# Reading a minibinder interface on a RiboL-PSP-HEPN protein

The binder covers a surface of helices, strands and loops on a RiboL-PSP-HEPN domain-containing protein from Pseudomonas. This surface mixes hydrophobic side chains, charged groups and exposed backbone.

Target sequence: MKFQPAVDFTAQGINIRTLMTMFRDFEEVPVTVEKVVPMVVFMAFSIESYLNSIGSRRVKIWDEIERVPWKSKVDILHRNAGVTAVWGDRHLQFAREIFKLRDNLAHGKPEEVLGPMVDCNEQAIAILESADFGPAWYSALNKDWVMKAKSDFTNLMQKLAALYELGDSDHLCAAVGRVITVDHGH

Starting minibinder, 67 residues: MKSDDERILEVANVDSRSMNEAEAEALIAELRRLIEEFKGTSNGRLAEAMLRFAERHLDDIEEWNRL

The two are predicted to dock like this:
Amino acid sequence: MKFQPAVDFTAQGINIRTLMTMFRDFEEVPVTVEKVVPMVVFMAFSIESYLNSIGSRRVKIWDEIERVPWKSKVDILHRNAGVTAVWGDRHLQFAREIFKLRDNLAHGKPEEVLGPMVDCNEQAIAILESADFGPAWYSALNKDWVMKAKSDFTNLMQKLAALYELGDSDHLCAAVGRVITVDHGH
Amino acid sequence: MKSDDERILEVANVDSRSMNEAEAEALIAELRRLIEEFKGTSNGRLAEAMLRFAERHLDDIEEWNRL
């Protein structure tokens, strides 16, 4: 009889630890949009990796569909649990918001942002000097937004876990150790 | 009656992933009792290794909730 140490490891838990490091930094320094942007990215990574974590554990054919869009994964997980996803629910609307933000960041196509029409050049110059111009989706990424997003993210992850009667902290676990008993017959 | 090896493996191989804080704290307490009972043995060292995984998970839960 032999014994094999094993760790059940998930990238999901590492994405969470990365987010925790970023939130911890906010305790010491001001929050800027540039600091919120990577948090959006890792929230998107976490949501999709957790969909895969649940799916690989609870859907037999998950390896065959692992590459489908995230929204299809949400629908598949709900249907496999015997319910239909209600996309009007707050937690699913949050998922849509995060993935839309991720797509805006990854797409990278230049956007023209227009200010108000004014009567003279001096007024236009004053607006350019005094305004923080950017697309609305970028300008919204501030401390208040990210702290609310942490709450919405937590609720989303817990609602997904609840579909499969998984615990409220299932999404926070990076690794579980165990010992496998291996029988080596002659 | 369970052997010592069976008792340790039963606790060490508990799937802690979905545990809440109270369940994780209970597992940690049990592992600490096993460490003392089997102090100086390989079973005690196995319990120590499993304790580190359970403590890390509880730390992650507490830190996420604190932030």

All structures and binding outcomes here are computed, not measured. Each candidate carries mutations made in the reference, the best binder so far, and is compared with it.

## The binder loop and the target's helical face

Q: Would swapping the reference for the R17V+M19H+W64Y candidate improve predicted binding?

A: No, it is a large predicted setback. Valine loses binder R17's hydrogen bonds to the backbone of target D8 and C173. In helix 3, tyrosine keeps the tryptophan's hydrogen bond to target T154 but loses target F23, K150 and F153. Binder H19 gains hydrogen bonds to target L166, S169 and D170, apparently too little compensation. No single mutation can be blamed.

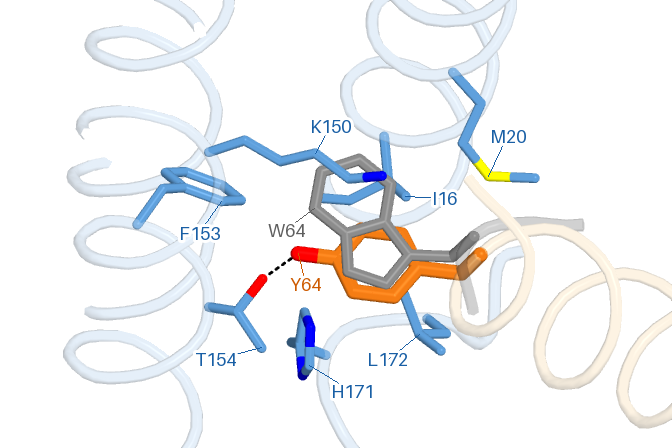
W64Y is shown with target I16, M20, K150, F153 and T154, with the old side chain gray, the new one orange and target residues blue. Only one of the repeated predictions is pictured each time, with dashes for its possible hydrogen bonds; a bond that most other predictions lack is treated as absent in the text.

Q: Does R17K improve complementarity with the target?

A: No, predicted binding worsens. Lysine keeps the positive charge in this binder loop but touches only target C173, losing the backbone hydrogen bonds and the contacts with target D170 and V176. Charge alone seems unable to replace those interactions.

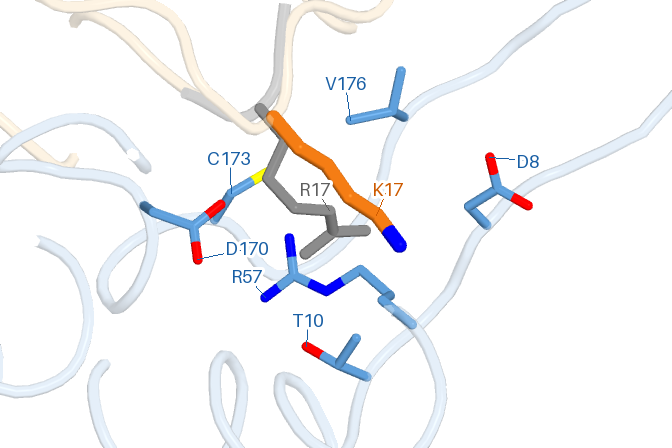
R17K is shown with target D8, D170, C173 and V176.

Q: Does M19L+D60V+E63N raise, lower or preserve predicted binding?

A: It lowers predicted binding sharply. In helix 3, binder D60 and E63 form salt bridges with target R17 and R24, respectively. Their neutral replacements still touch the target but cannot pair with those charges, a plausible cost, though the mutations are not separated here. Binder L19 finds no lasting contact.

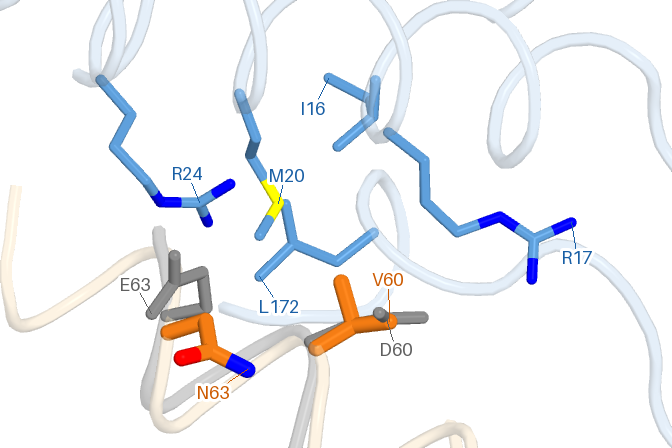
D60V+E63N is shown with target R17, M20, R24 and L172.

## The target strands and neighboring contacts

Q: Would the N13Y candidate be an improvement on the reference?

A: No, it is a predicted setback. Binder N13, in helix 1, hydrogen-bonds to the backbone of target V179. Tyrosine lies against target R178 and V179 without that bond, and binder L9 loses its contact with target V179. A short amide probably suits this exposed backbone better.

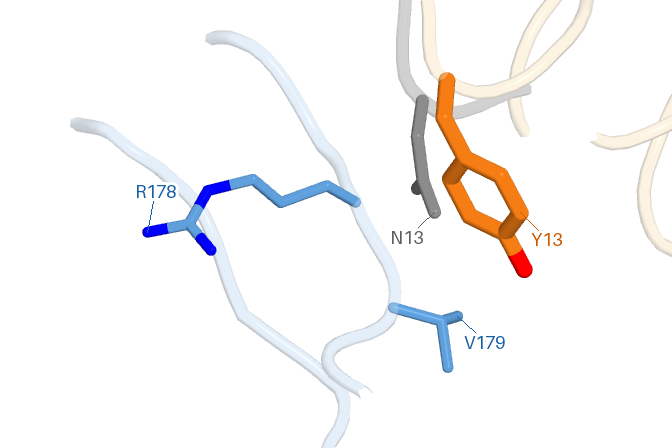
N13Y is shown with target R178 and V179.

Q: Does R17E+D60Y+E63R improve the fit at the interface?

A: No, predicted binding worsens greatly. The candidate cannot be placed reliably on the target, so its contacts are unknown. Removing both salt-bridging acids and introducing arginine near target R24 may contribute, as may reversing the charge at binder position 17.

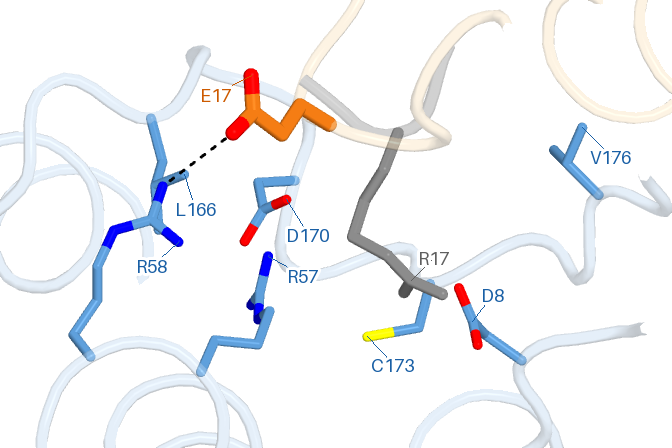
R17E is shown with target D8, R57, D170 and C173.

Q: Is predicted binding raised, lowered or preserved by A12E+R17F+R66I?

A: Predicted binding falls steeply, and no dependable binding arrangement emerges. In the reference, binder A12 grazes target G177, binder R17 bonds to target backbone, and binder R66 pairs with target E27. Which change matters most is unresolved.

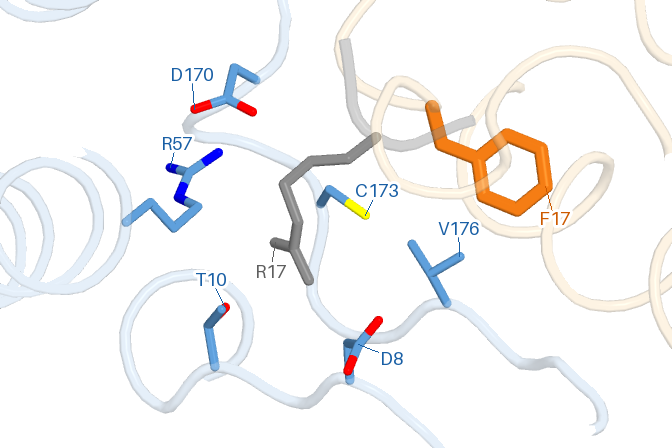
R17F is shown with target D8, D170, C173 and V176.

Q: Would adopting F53Y give a better binder?

A: No, it is predicted to be a lateral change. Either ring in helix 3 rests against target V7, A175, V176 and G177. The patch appears to accept the added hydroxyl without benefiting from it, and the reference keeps F53.

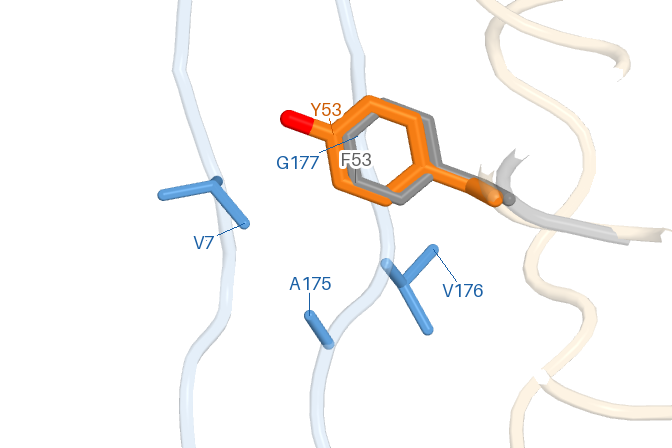
F53Y is shown with target V7, A175, V176 and G177.

## The contact face of binder helix 3

Q: Does H57I+I61T+R66M make the interface more complementary?

A: No, predicted binding is far worse. In the reference, binder H57 and I61 cover target S169, L172 and C173, while binder R66 pairs with target E27. The candidate has no trustworthy placement, so its contacts cannot explain the decline.

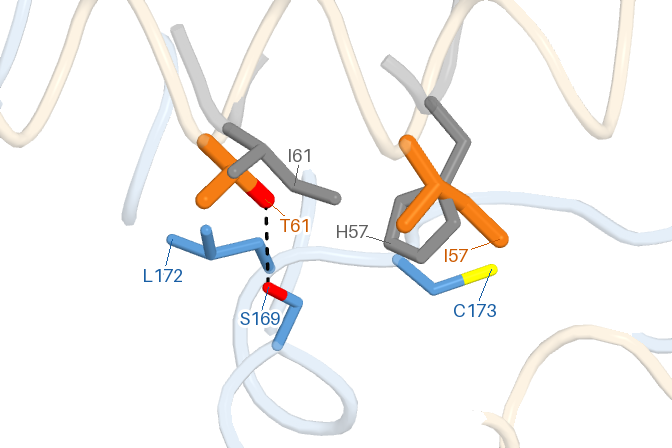
H57I+I61T is shown with target S169, L172 and C173.

Q: Does E63I raise, lower or preserve modelled binding?

A: It lowers modelled binding. Isoleucine keeps the contact with target M20 but gives up the salt bridge to target R24, and binder R66 loses its bridge to target E27. Hydrophobic contact alone seems insufficient beside these charges.

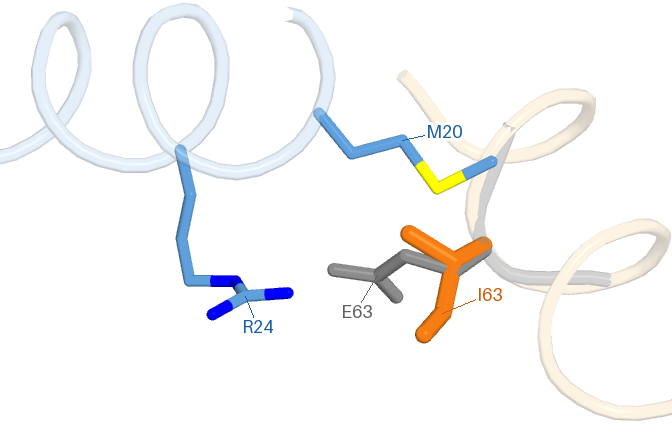
E63I is shown with target M20 and R24.

Q: Would replacing the reference with the H57N candidate help?

A: No, predicted binding stays about the same, and H57 is kept. Histidine lies against target S169 and C173, whereas asparagine only brushes the latter. Those contacts apparently contribute little.

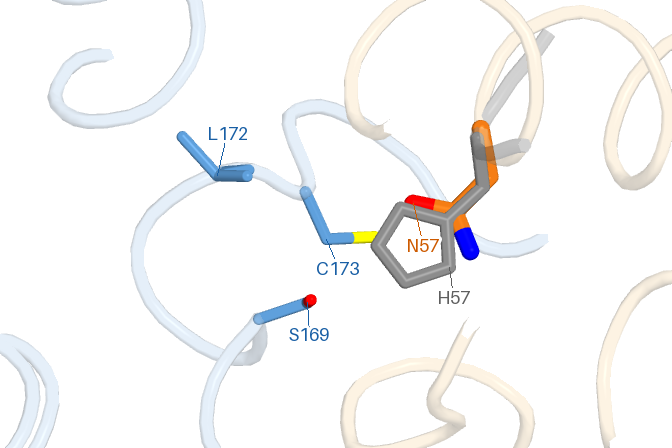
H57N is shown with target S169, L172 and C173.

## Binder helix 1 and the following loop

Q: Does S18R improve complementarity with the target?

A: No, predicted binding worsens. The loop serine's hydrogen bond to target D170 disappears, and the new arginine sits near target R58, where like charges may repel. Binder R17 also loses contact with target D170.

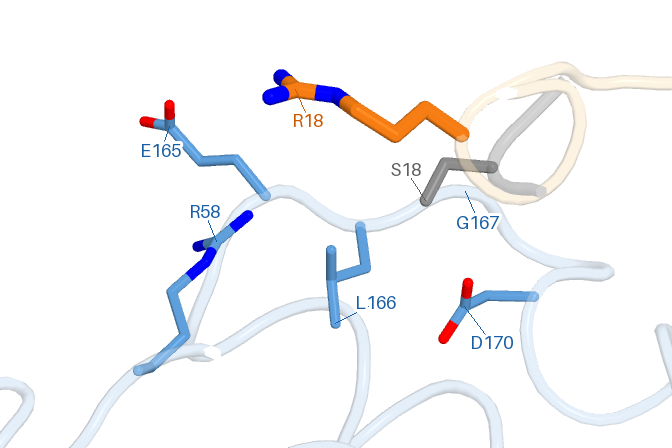
S18R is shown with target R58, G167 and D170.

Q: Does D5L raise, lower or preserve predicted binding?

A: It raises predicted binding. The aspartate in helix 1 has no stable partner on the target, while leucine settles against target F3. A nonpolar side chain probably suits that aromatic ring, extending the interface. This candidate becomes the reference.

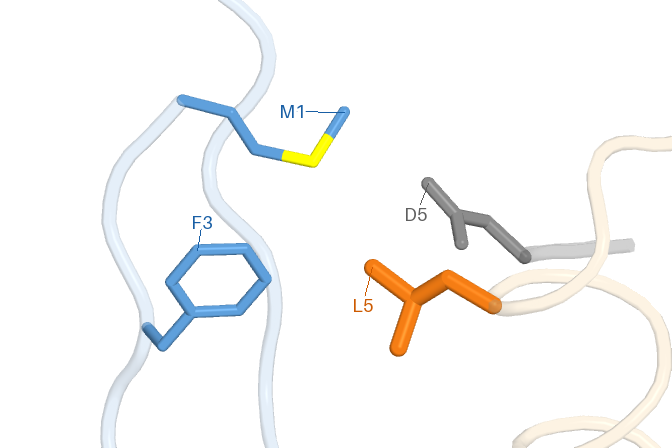
D5L is shown with target M1 and F3.

Q: Would swapping this reference for the S16H+R17M+A24V candidate help?

A: Yes, it is a predicted improvement. Binder H16 leans on target V176, which serine only skims. Binder M17 gives up arginine's backbone hydrogen bonds but lies against target T10, C173 and V176, and removes a positive charge near target R57. Binder V24, in helix 2, has no lasting target contact. Elsewhere, binder L46 reaches target V179 and binder I61 loses target L172.

Closer packing and less repulsion may explain the gain, but no mutation earns individual credit. All three join D5L in the reference.

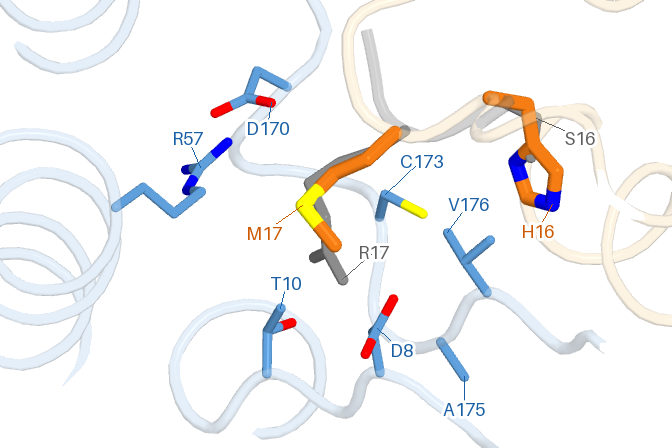
S16H+R17M is shown with target T10, R57, C173 and V176.

Q: Does S18Y improve the fit against the target?

A: No, modelled binding worsens. In this reference, binder S18 hydrogen-bonds to target D170 and, backbone to backbone, to target G167. Tyrosine trades these bonds for contact with target R57. As with S18R, the site seems to prefer a small hydrogen-bonding residue.

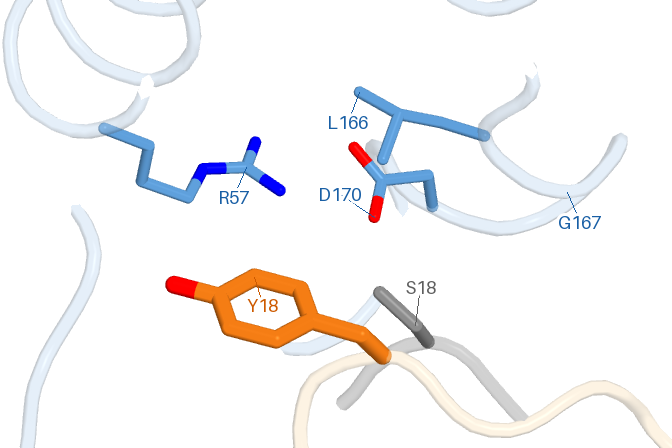
S18Y is shown with target R57, G167 and D170.

## The helical pocket, target loop and strand edge

Q: Is predicted binding raised, lowered or preserved by W64F?

A: Predicted binding is lowered. Phenylalanine still meets target I16, M20, F153 and L172, but loses target F23 and the hydrogen bond to target T154. The backbone hydrogen bond to target K150 shifts to binder L67, and binder R66 loses its salt bridge. Tryptophan's larger ring system and its NH group probably both help here.

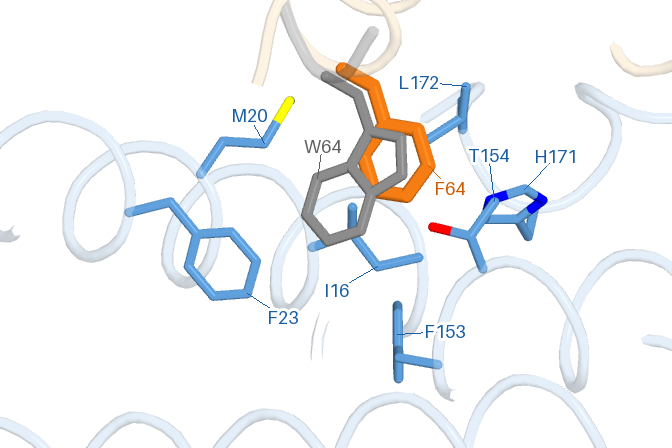
W64F is shown with target I16, M20, F23, F153 and T154.

Q: Would the H57Y candidate improve on the reference?

A: No, it is a predicted setback. Histidine here touches target C173; tyrosine adds target S169 and L172, with a hydrogen bond to the former's backbone. Meanwhile, binder M17 exchanges target V176 for target R57 and D170. The contacts do not clearly explain the decline.

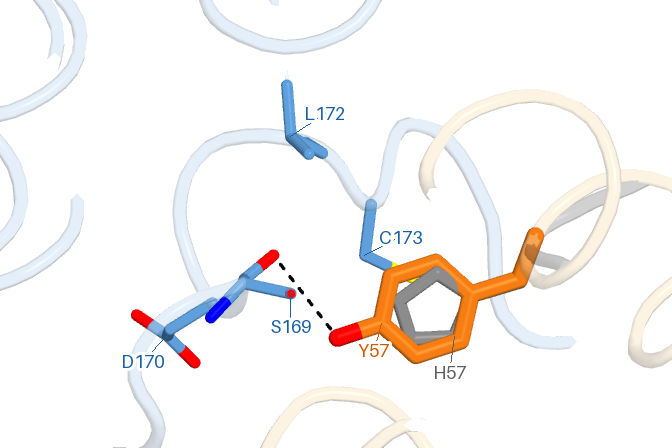
H57Y is shown with target S169, D170, L172 and C173.

Q: Does N13M make the interface more complementary?

A: No, predicted binding worsens. Methionine touches target R178 and V179 but loses the hydrogen bond to the latter's backbone. Binder L5 also loses target F3, although other contacts form. N13Y lacks the same bond, which supports the inference that it matters.

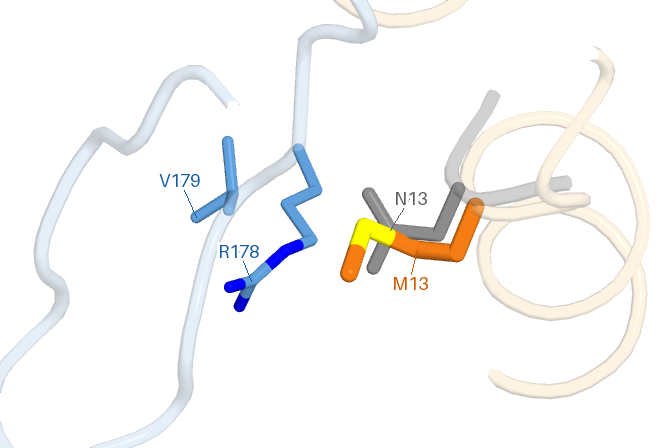
N13M is shown with target R178 and V179.

Q: Does M50V+I61A+L67A raise, lower or preserve computed binding?

A: It lowers computed binding. The shortened binder residues V50 and A61 scarcely reach target G177 and S169, respectively, and terminal A67 loses leucine's contacts with target M20, F23 and R24. Binder S18 loses its bond to target D170, while binder H57 gains bonds to target S169. Reduced packing is a likely cost, though no mutation is isolated.

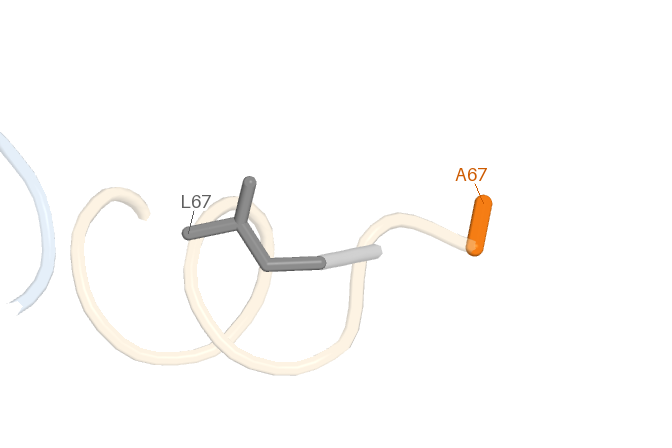
L67A is shown with the old binder laid onto the new pose and no target residue close enough to draw.

## The whole interface

The best design carries D5L+S16H+R17M+A24V. It is predicted to bind far better than the start, with a confidently modelled interface.

Final sequence: MKSDLERILEVANVDHMSMNEAEVEALIAELRRLIEEFKGTSNGRLAEAMLRFAERHLDDIEEWNRL

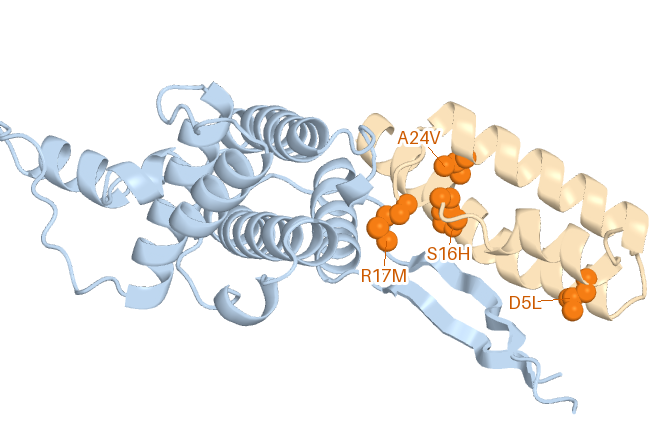
The final complex is shown with the target pale blue, the binder pale orange and the side chains of D5L+S16H+R17M+A24V as orange spheres.

On the target's helices, the predictions favor a large aromatic anchor that can hydrogen-bond, binder W64, with hydrophobic L67 nearby. They also favor acids at binder positions 60 and 63 facing target R17 and R24, although only position 63 is tested alone.

Along the target's strands, they favor nonpolar binder L5 against target F3 and the amide of binder N13 against the backbone of target V179. Either phenylalanine or tyrosine serves at binder position 53. In the binder loop, they favor small, polar S18, with H16 and M17 supported only in combination with V24.

The predictions argue against smaller rings at binder position 64, bulky replacements at 13 or 18, lysine at 17, tyrosine at 57, trimming 50, 61 and 67 together, and removing the acids that meet the target's arginines.